Biochemist: The target is a bacterial SMI1/KNR4 family protein.

Target sequence: MFKLRSISPNFFDKCIERKVEIKRFDKLPKLDNTYLLFLTKYQEIEVIPDIFLFGYETALNENKYLECNYAEISRYFWNIGRTGQGDEWFLSKIDNIIFYYDHDAGEYTRAGFKTLEINFSQFIQLALLCQDLEHLLDEGRGLADDIKNIFVNSVNSISCNLFNAYPFKYF

Starting nanobody sequence: QVQLQESGGGLVQAGGSLRLSCKASGITVEDYRMTWYRQAPGKERELVALIIGDDFTLTVDSVKGRFTISRDNVQNTVYLEMNNLKPEDTAVYYCNAYDSELSRHYWGQGTQVTVSS

Structure prediction before any mutation:
């Protein structure tokens, strides 16, 4: 229950391949290789409602907007997706760490960024654990305290304090 | 070998100020995400502030407006300027460098900050 899974095959087998793979990377900054593999070979995917990963065209369009209107932010971040409430996920262009932007802080300010201190593969591992928890909740069984503790321990085994850092609490 | 050495901790009255220093060897602080963490007794280590790239800094909400992270690339040193200190800021403060190519954290030994009321 709530076991960490390798990204291949556990994530990529869930993804739908693009009809035409992106072969030229000249429009893309240097980013995490696993993210670039996703972006260039696969379609957008909602892993869970709060973790929706943009496909290539949407990611380019969103990041062109960021570059044109918020160059100081675009210098450091690449928008990779959104939550169910319209907040956004970013990769750091400097070190490939996942950041979250909370629009309650207003339009793209430094104060609105928070970090999970994990890379893209770890972010996907987190998303898959959350997907497992959502499946249990959809079965209508409720969460006993021991199940909650197993989940918290599994999330925190990805990175220390990650359960507290993730902005969306199931309990 | 990468070494991070913190200094500048101590005992201070509430409302006081301290400046922590983290001198690095074996790395160039400009090339790394440099982070201050703190750990109070019985609590998990928590992020306090980070600096990455040329000028991007982030401080957590609990210290916003009171703490400032900065970097001196000539001295290869990162600072945490702590103002208006509160008893809640009492912790061991750790400097950290993150190596994204190796997915590895380098830690200093920590420096104790104690804020008395």
């Amino acid at each position: 229950m709530f076991k960490l899974r390798s990204i291949s095959p556990n994530f990529f087998d869930k993804c739908i391949e693009r009809k035409v793979e992106i072969k030229r990377f000249d429009k893309l900054p240097k980013l995490d290789n696993t993210y670039l593999l996703f972006l260039t070979k696969y379609q957008e995917i909602e892993v869970i409602p709060d973790i929706f990963l943009f496909g290539y065209e949407t990611a380019l369009n969103e990041n062109k907007y960021l570059e044109c209107n918020y160059a100081e932010i675009s210098r450091y971040f690449w928008n990779i997706g959104r939550t169910g409430q319209g907040d956004e996920w970013f990769l750091s262009k400097i070190d490939n760490i996942i950041f979250y932007y909370d629009h309650d802080a207003g339009e793209y300010t430094r104060a609105g960024f928070k970090t999970l201190e994990i890379n893209f593969s770890q972010f996907i591992q987190l998303a898959l654990l959350c997907q497992d928890l959502e499946h249990l909740l959809d079965e209508g069984r409720g969460l006993a305290d021991d199940i909650k503790n197993i989940f918290v321990n599994s999330v925190n085994s990805i990175s220390c304090n990650l359960f507290n850092a993730y902005p969306f609490k199931y309990f | 070998q990468v070494q991070l050495q913190e200094s500048g901790g101590g005992l201070v009255q509430a409302g006081g100020s301290l400046r922590l220093s983290c001198k690095a060897s074996g790395i160039t602080v400009e090339d790394y995400r440099m982070t201050w963490y703190r750990q109070a007794p019985g609590k998990e280590r928590e992020l306090v502030a980070l600096i990455i790239g040329d000028d991007f800094t982030l401080t957590v909400d609990s210290v916003k407006g009171r703490f400032t992270i900065s970097r001196d690339n000539v001295q290869n040193t990162v600072y945490l300027e702590m103002n208006n200190l509160k008893p809640e800021d009492t912790a061991v403060y750790y400097c950290n460098a993150y190596d994204s190519e190796l997915s590895r954290h380098y830690w200093g030994q920590g420096t104790q900050v104690t804020v008395s009321s």

Structural biologist: The structures are modeled, and every statement about binding is a prediction drawn from them rather than a measurement.

Biochemist: Numbering each chain sequentially, what does I52M in the binder's CDR2 do?

Structural biologist: Predicted affinity increases, and this mutant becomes the working design. Isoleucine rests against the target's I94 and D95. Methionine keeps I94 and trades D95 for the rings of F77 and F99. Its longer, flexible side chain probably fits this hydrophobic patch better. Binder D55 also ends up near the like-charged target E72.

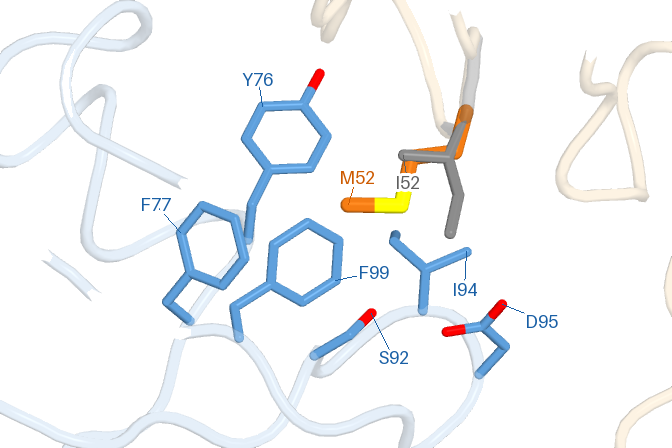
I52M is shown with the old side chain gray, the new one orange, and target residues, including F77, I94, D95 and F99, blue. These views use one predicted model apiece and draw its polar contacts as dashes; the text counts only contacts that most of the models share.

Biochemist: What about R33A in CDR1 together with M52W?

Structural biologist: This mutant is predicted to bind far more weakly. It has no reliable pose, so I can only reason from the old contacts. Alanine cannot keep R33's salt bridge to target D95, and tryptophan may be too bulky for the space methionine fills.

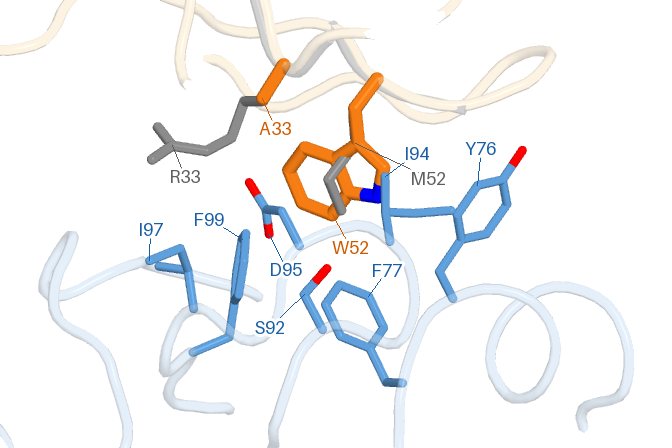
M52W and R33A are overlaid on the earlier pose, beside target F77, I94, D95 and F99.

Biochemist: How does M52R fare with S100G and S103Y in CDR3?

Structural biologist: It underperforms badly in silico, and its placement is uncertain. Arginine would bring a charge into the target's hydrophobic patch. Glycine removes the side chain lying against target D95, while tyrosine adds bulk where serine only grazes target N119. Any of these could contribute.

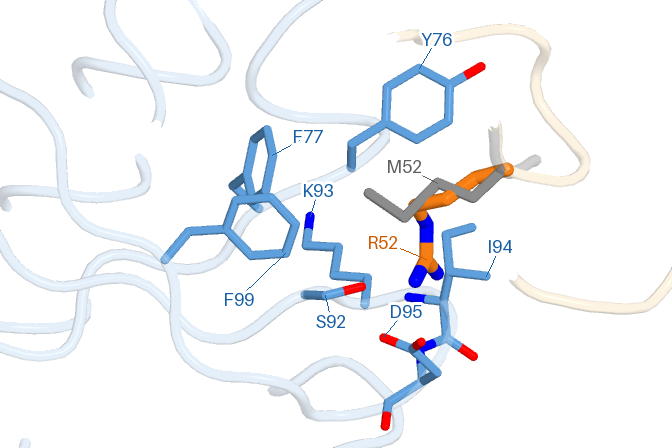
M52R is superimposed on the earlier pose near target F77, I94 and F99.

Biochemist: And L50M and F56T in CDR2, plus S100N?

Structural biologist: Predicted affinity decreases sharply, with no convincing arrangement of the complex. Binder F56 normally nestles against target Y76, F77 and R110, a surface threonine is probably too small to cover. But the edits at L50, at the edge of target F99 and T115, and at S100, against target D95, may also matter.

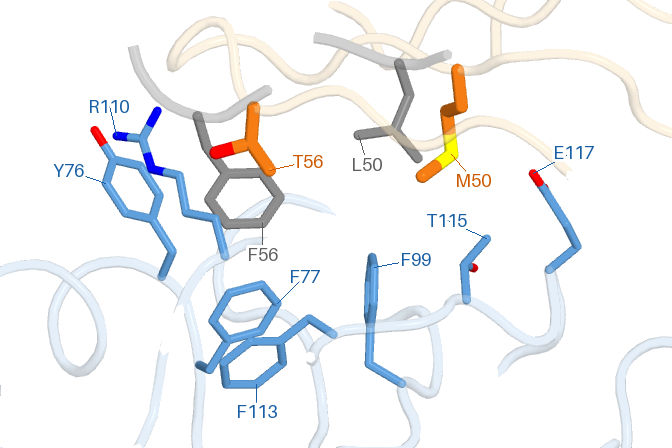
F56T and L50M appear with target Y76, F77, F99, R110 and T115.

Biochemist: What happens with M52Q, its neighbor G53L, and S103Q?

Structural biologist: Together they are expected to reduce affinity greatly. The new contacts are unresolved, but glutamine at 52 would put a polar amide against hydrophobic residues. Leucine may crowd the loop where glycine skims target Y76 and I94. Binder S103 has little contact to lose.

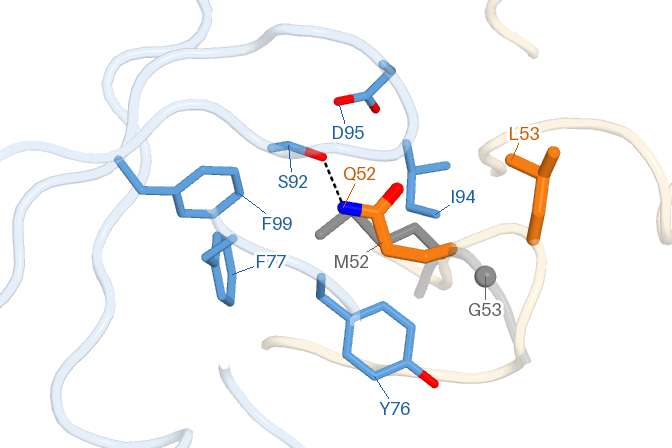
M52Q and G53L are drawn among target Y76, F77, I94 and F99.

Biochemist: Suppose M52L is paired with D54E, also in CDR2.

Structural biologist: Predicted affinity is about the same, so the working design still carries only I52M. Leucine holds target I94 and F99 but loses F77. Glutamate preserves the salt bridge to target R75, though the backbone hydrogen bond with Y76 disappears. Keeping one position hydrophobic and the other acidic seems to be enough here.

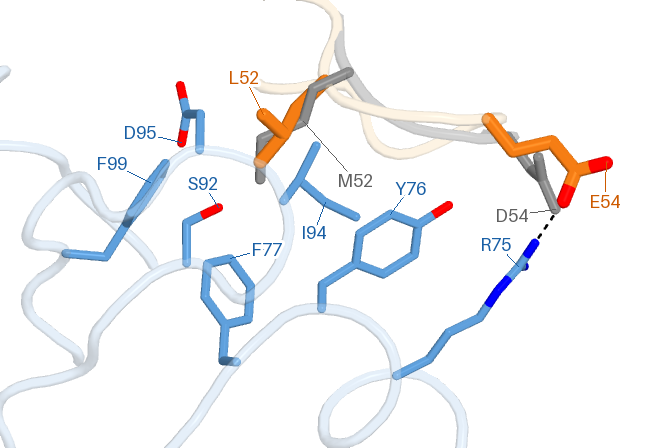
M52L and D54E are shown with target R75, Y76, F77, I94 and F99.

Biochemist: What comes of D31R in CDR1 with S103N and H105R in CDR3?

Structural biologist: The mutant is predicted to bind more tightly, and all three edits enter the working design. Histidine at 105 has no lasting partner, whereas the longer arginine donates a hydrogen bond to the backbone of target E117. Position 31 still makes no stable contact, and 103 still just brushes target N119. The new bond is a plausible explanation, though H105R is not tested alone.

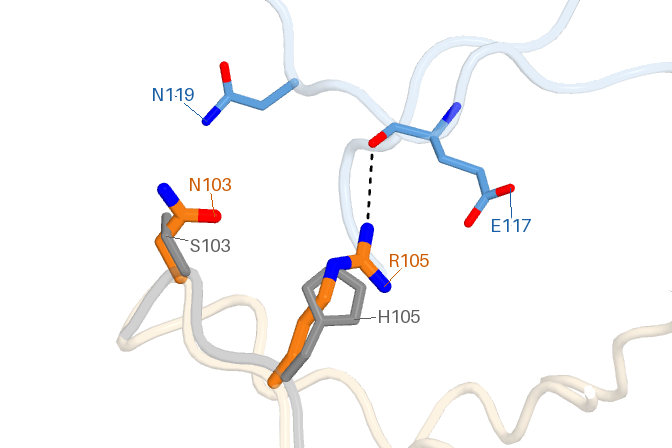
H105R and S103N appear beside target E117 and N119.

Biochemist: How about G53W, D55L and F56K, all in CDR2?

Structural biologist: Predicted affinity decreases steeply, and no dependable pose emerges. Despite its closeness to target E72, binder D55 forms salt bridges with target R75 and R110 and hydrogen bonds with Y76 and R110. Leucine cannot supply that charge. Lysine would replace F56's ring with a positive charge near R110, and tryptophan may not fit at 53.

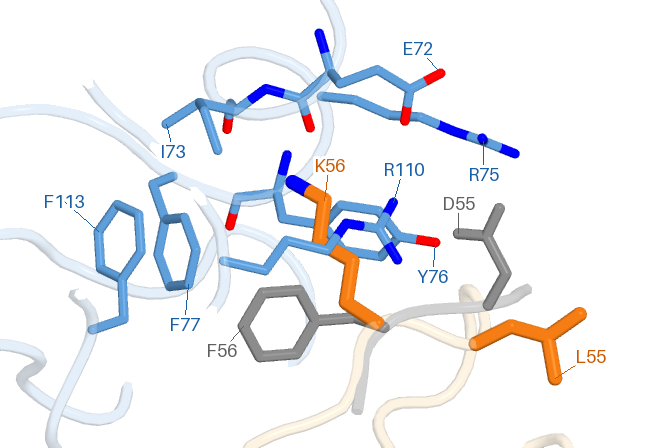
D55L and F56K are laid onto the earlier pose near target E72, R75, Y76, F77 and R110.

Biochemist: And D55G with S100E?

Structural biologist: This pair underperforms in silico. Glycine retains only glancing contact with target Y76 and R110, the salt bridges vanish, and binder D54 loses its backbone hydrogen bond with Y76. Glutamate at 100 stays against target D95 and adds a hydrogen bond to N96, which apparently does not compensate.

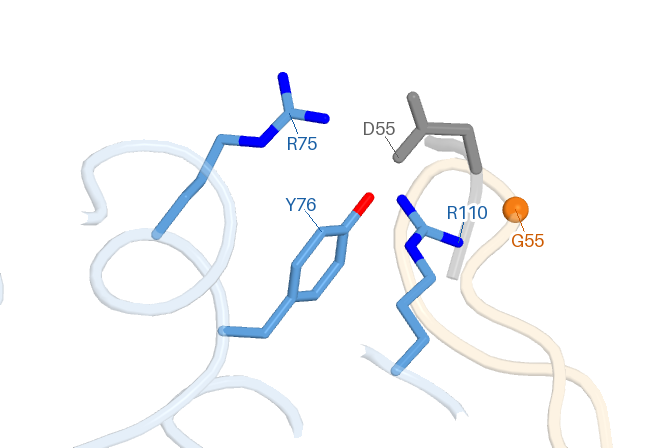
D55G is shown with target R75, Y76 and R110.

Biochemist: What if D55G comes with D54E and F56I?

Structural biologist: That mutant is predicted to bind much more weakly, and it cannot be placed with confidence. Position 54 stays acidic, but D55's charge and F56's flat ring are both gone. I suspect this undermines the loop's polar contacts and its packing at once.

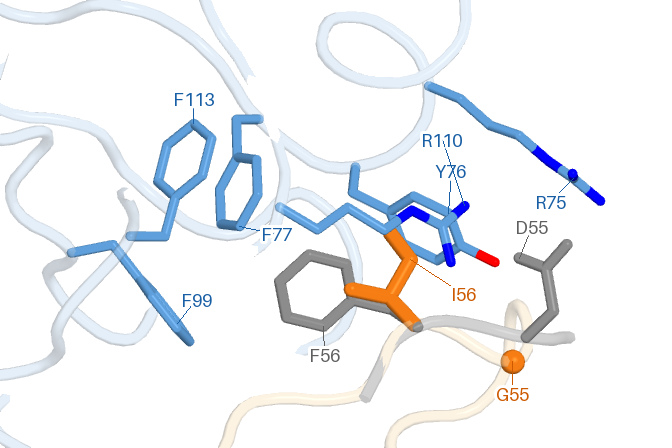
F56I and D55G are overlaid on the earlier pose by target R75, Y76, F77 and R110.

Biochemist: What do F56Y and the CDR3 edits Y98F and R105Q do?

Structural biologist: They are expected to reduce affinity severely, leaving no trustworthy pose. One edit adds a hydroxyl to the packed ring at 56, and another removes one from Y98, which lies on target D95 and I97. Glutamine at 105 may fall short of target E117. The old contacts don't settle why the loss is so large.

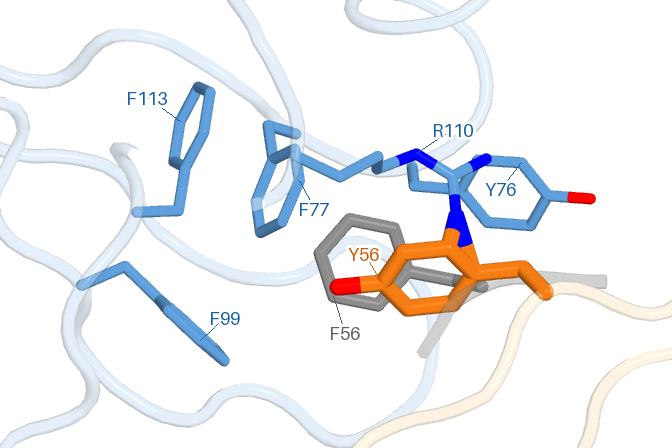
F56Y appears among target Y76, F77, F99, R110 and F113.

Biochemist: How does R33V do alongside D54A and T57Q in CDR2?

Structural biologist: It underperforms by a wide margin in silico, and the binder sits differently. Position 33 gives up its salt bridge to target D95, with valine lying against R75, Y76 and I94 instead. Alanine at 54 loses the links to target R75 and Y76, while 57 remains marginal to R110. The two lost charges may help orient the binder.

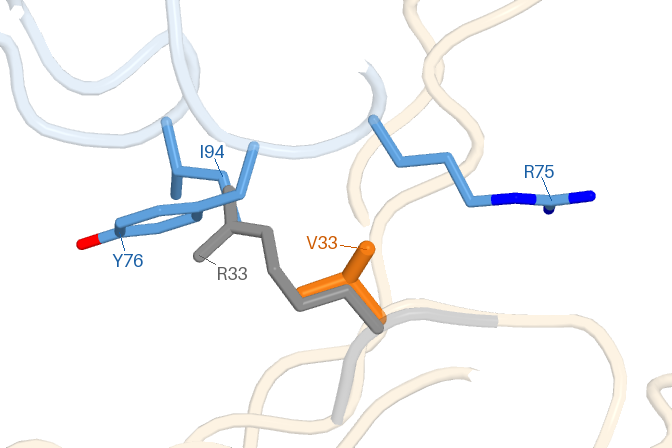
R33V is shown near target R75, Y76 and I94, with the old binder laid onto the new pose.

Biochemist: What about Y32R in CDR1 and R104T in CDR3?

Structural biologist: Predicted affinity increases greatly, and both edits join the working design. Neither position touches the target consistently, before or after, so direct contacts don't explain it. Elsewhere, binder R33 gains packing against target I97 and F99, and M52 against S92, while binder L47 and L58 lose contact with target E117 and F113, respectively. The edits may act by shifting how the loops settle.

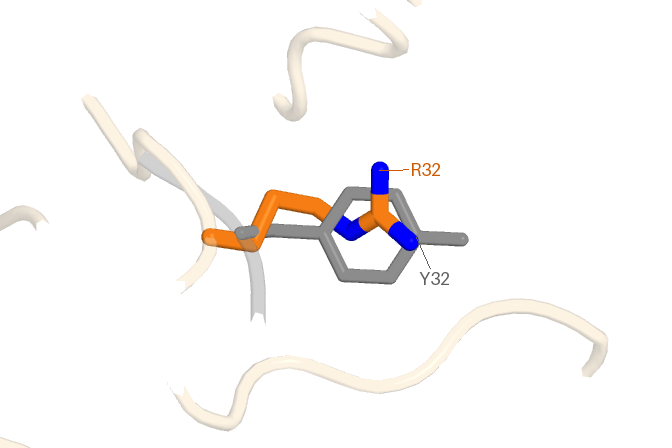
Y32R is shown with no target residue close enough to draw.

Biochemist: What does D54N do by itself?

Structural biologist: It is expected to reduce affinity. Aspartate here makes a backbone hydrogen bond with target Y76, whereas asparagine only skirts R75 and Y76. Binder D55 also loses its salt bridge to R75, and both D55 and F56 lose backbone hydrogen bonds with Y76. The charge at 54 seems to help seat this whole stretch.

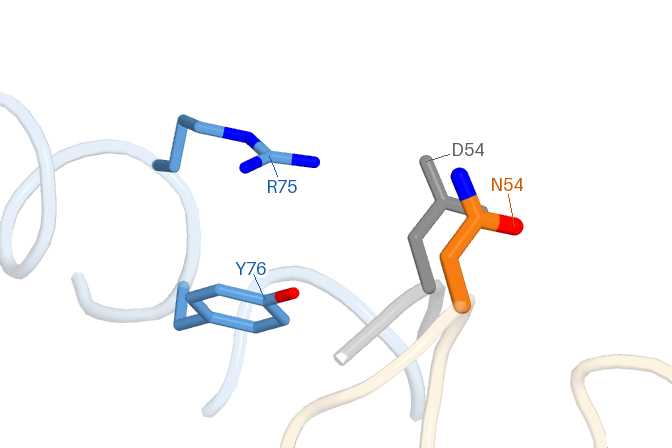
D54N is drawn beside target R75 and Y76.

Biochemist: And D54Y, F56E and Y98V together?

Structural biologist: The mutant is predicted to bind far more weakly, with no well-defined pose. It removes the acid at 54 and two packing rings: F56, now against target Y76, F77, F99 and R110, and Y98, against D95 and I97. Glutamate and valine are probably poor substitutes for those broad surfaces.

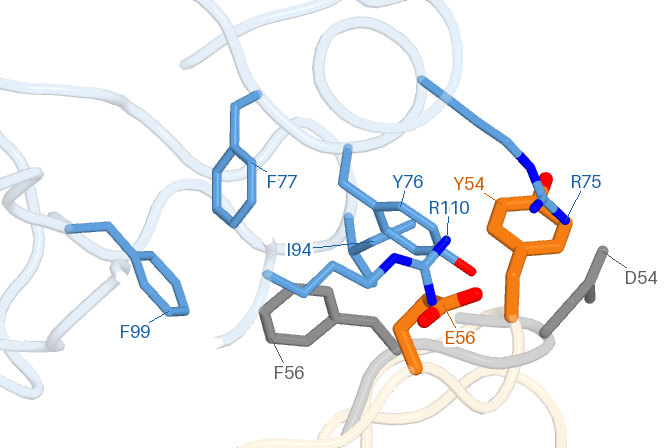
F56E and D54Y are superimposed on the earlier pose near target R75, Y76, F77, F99 and R110.

Biochemist: How does D54E fare alone?

Structural biologist: Predicted affinity is essentially unchanged, and the working design keeps D54. Glutamate maintains the backbone hydrogen bond with target Y76 and makes a salt bridge to R75. Set beside D54N, this suggests that charge matters more than length here.

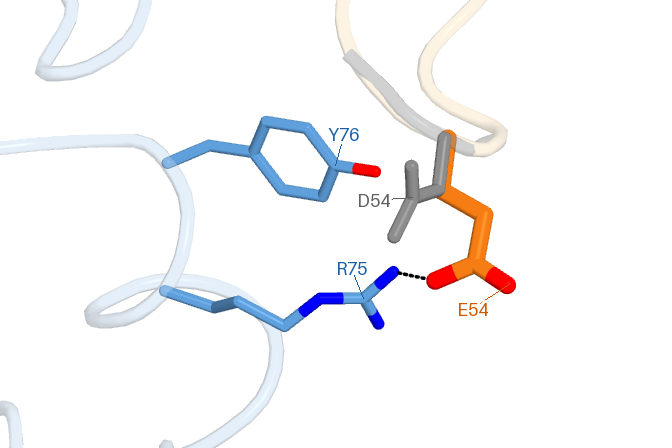
D54E appears next to target R75 and Y76.

Biochemist: Which design comes out best overall?

Structural biologist: The one carrying D31R, Y32R, I52M, S103N, R104T and H105R. It is predicted to bind far more tightly than the start, and its interface is modeled with confidence.

Final sequence: QVQLQESGGGLVQAGGSLRLSCKASGITVERRRMTWYRQAPGKERELVALIMGDDFTLTVDSVKGRFTISRDNVQNTVYLEMNNLKPEDTAVYYCNAYDSELNTRYWGQGTQVTVSS

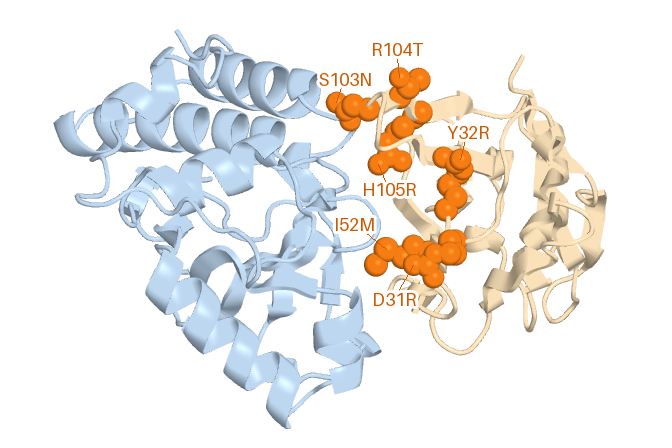
The final complex is shown with the target pale blue, the binder pale orange, and side chains that differ from the start as orange spheres.

Biochemist: So what does this target want from a binder?

Structural biologist: The predictions favor a CDR2 that combines hydrophobic packing with negative charge. That means a flexible, nonpolar side chain such as methionine at 52 for target F77, I94 and F99, and phenylalanine at 56 against Y76, F77, F99 and R110. Between them, either acid at 54 and aspartate at 55 suit the target's R75, Y76 and R110.

Around that core, they favor binder R33 pairing with target D95 and E117, Y98 lying on D95 and I97, and Y37 and R105 reaching E117. Loop positions without direct contacts also deserve attention, as the pair R32 and T104 shows. The predictions argue against neutralizing 54 and, less cleanly because those edits come in groups, against polar or very bulky residues at 52, removing the charges at 33 or 55, and replacing F56.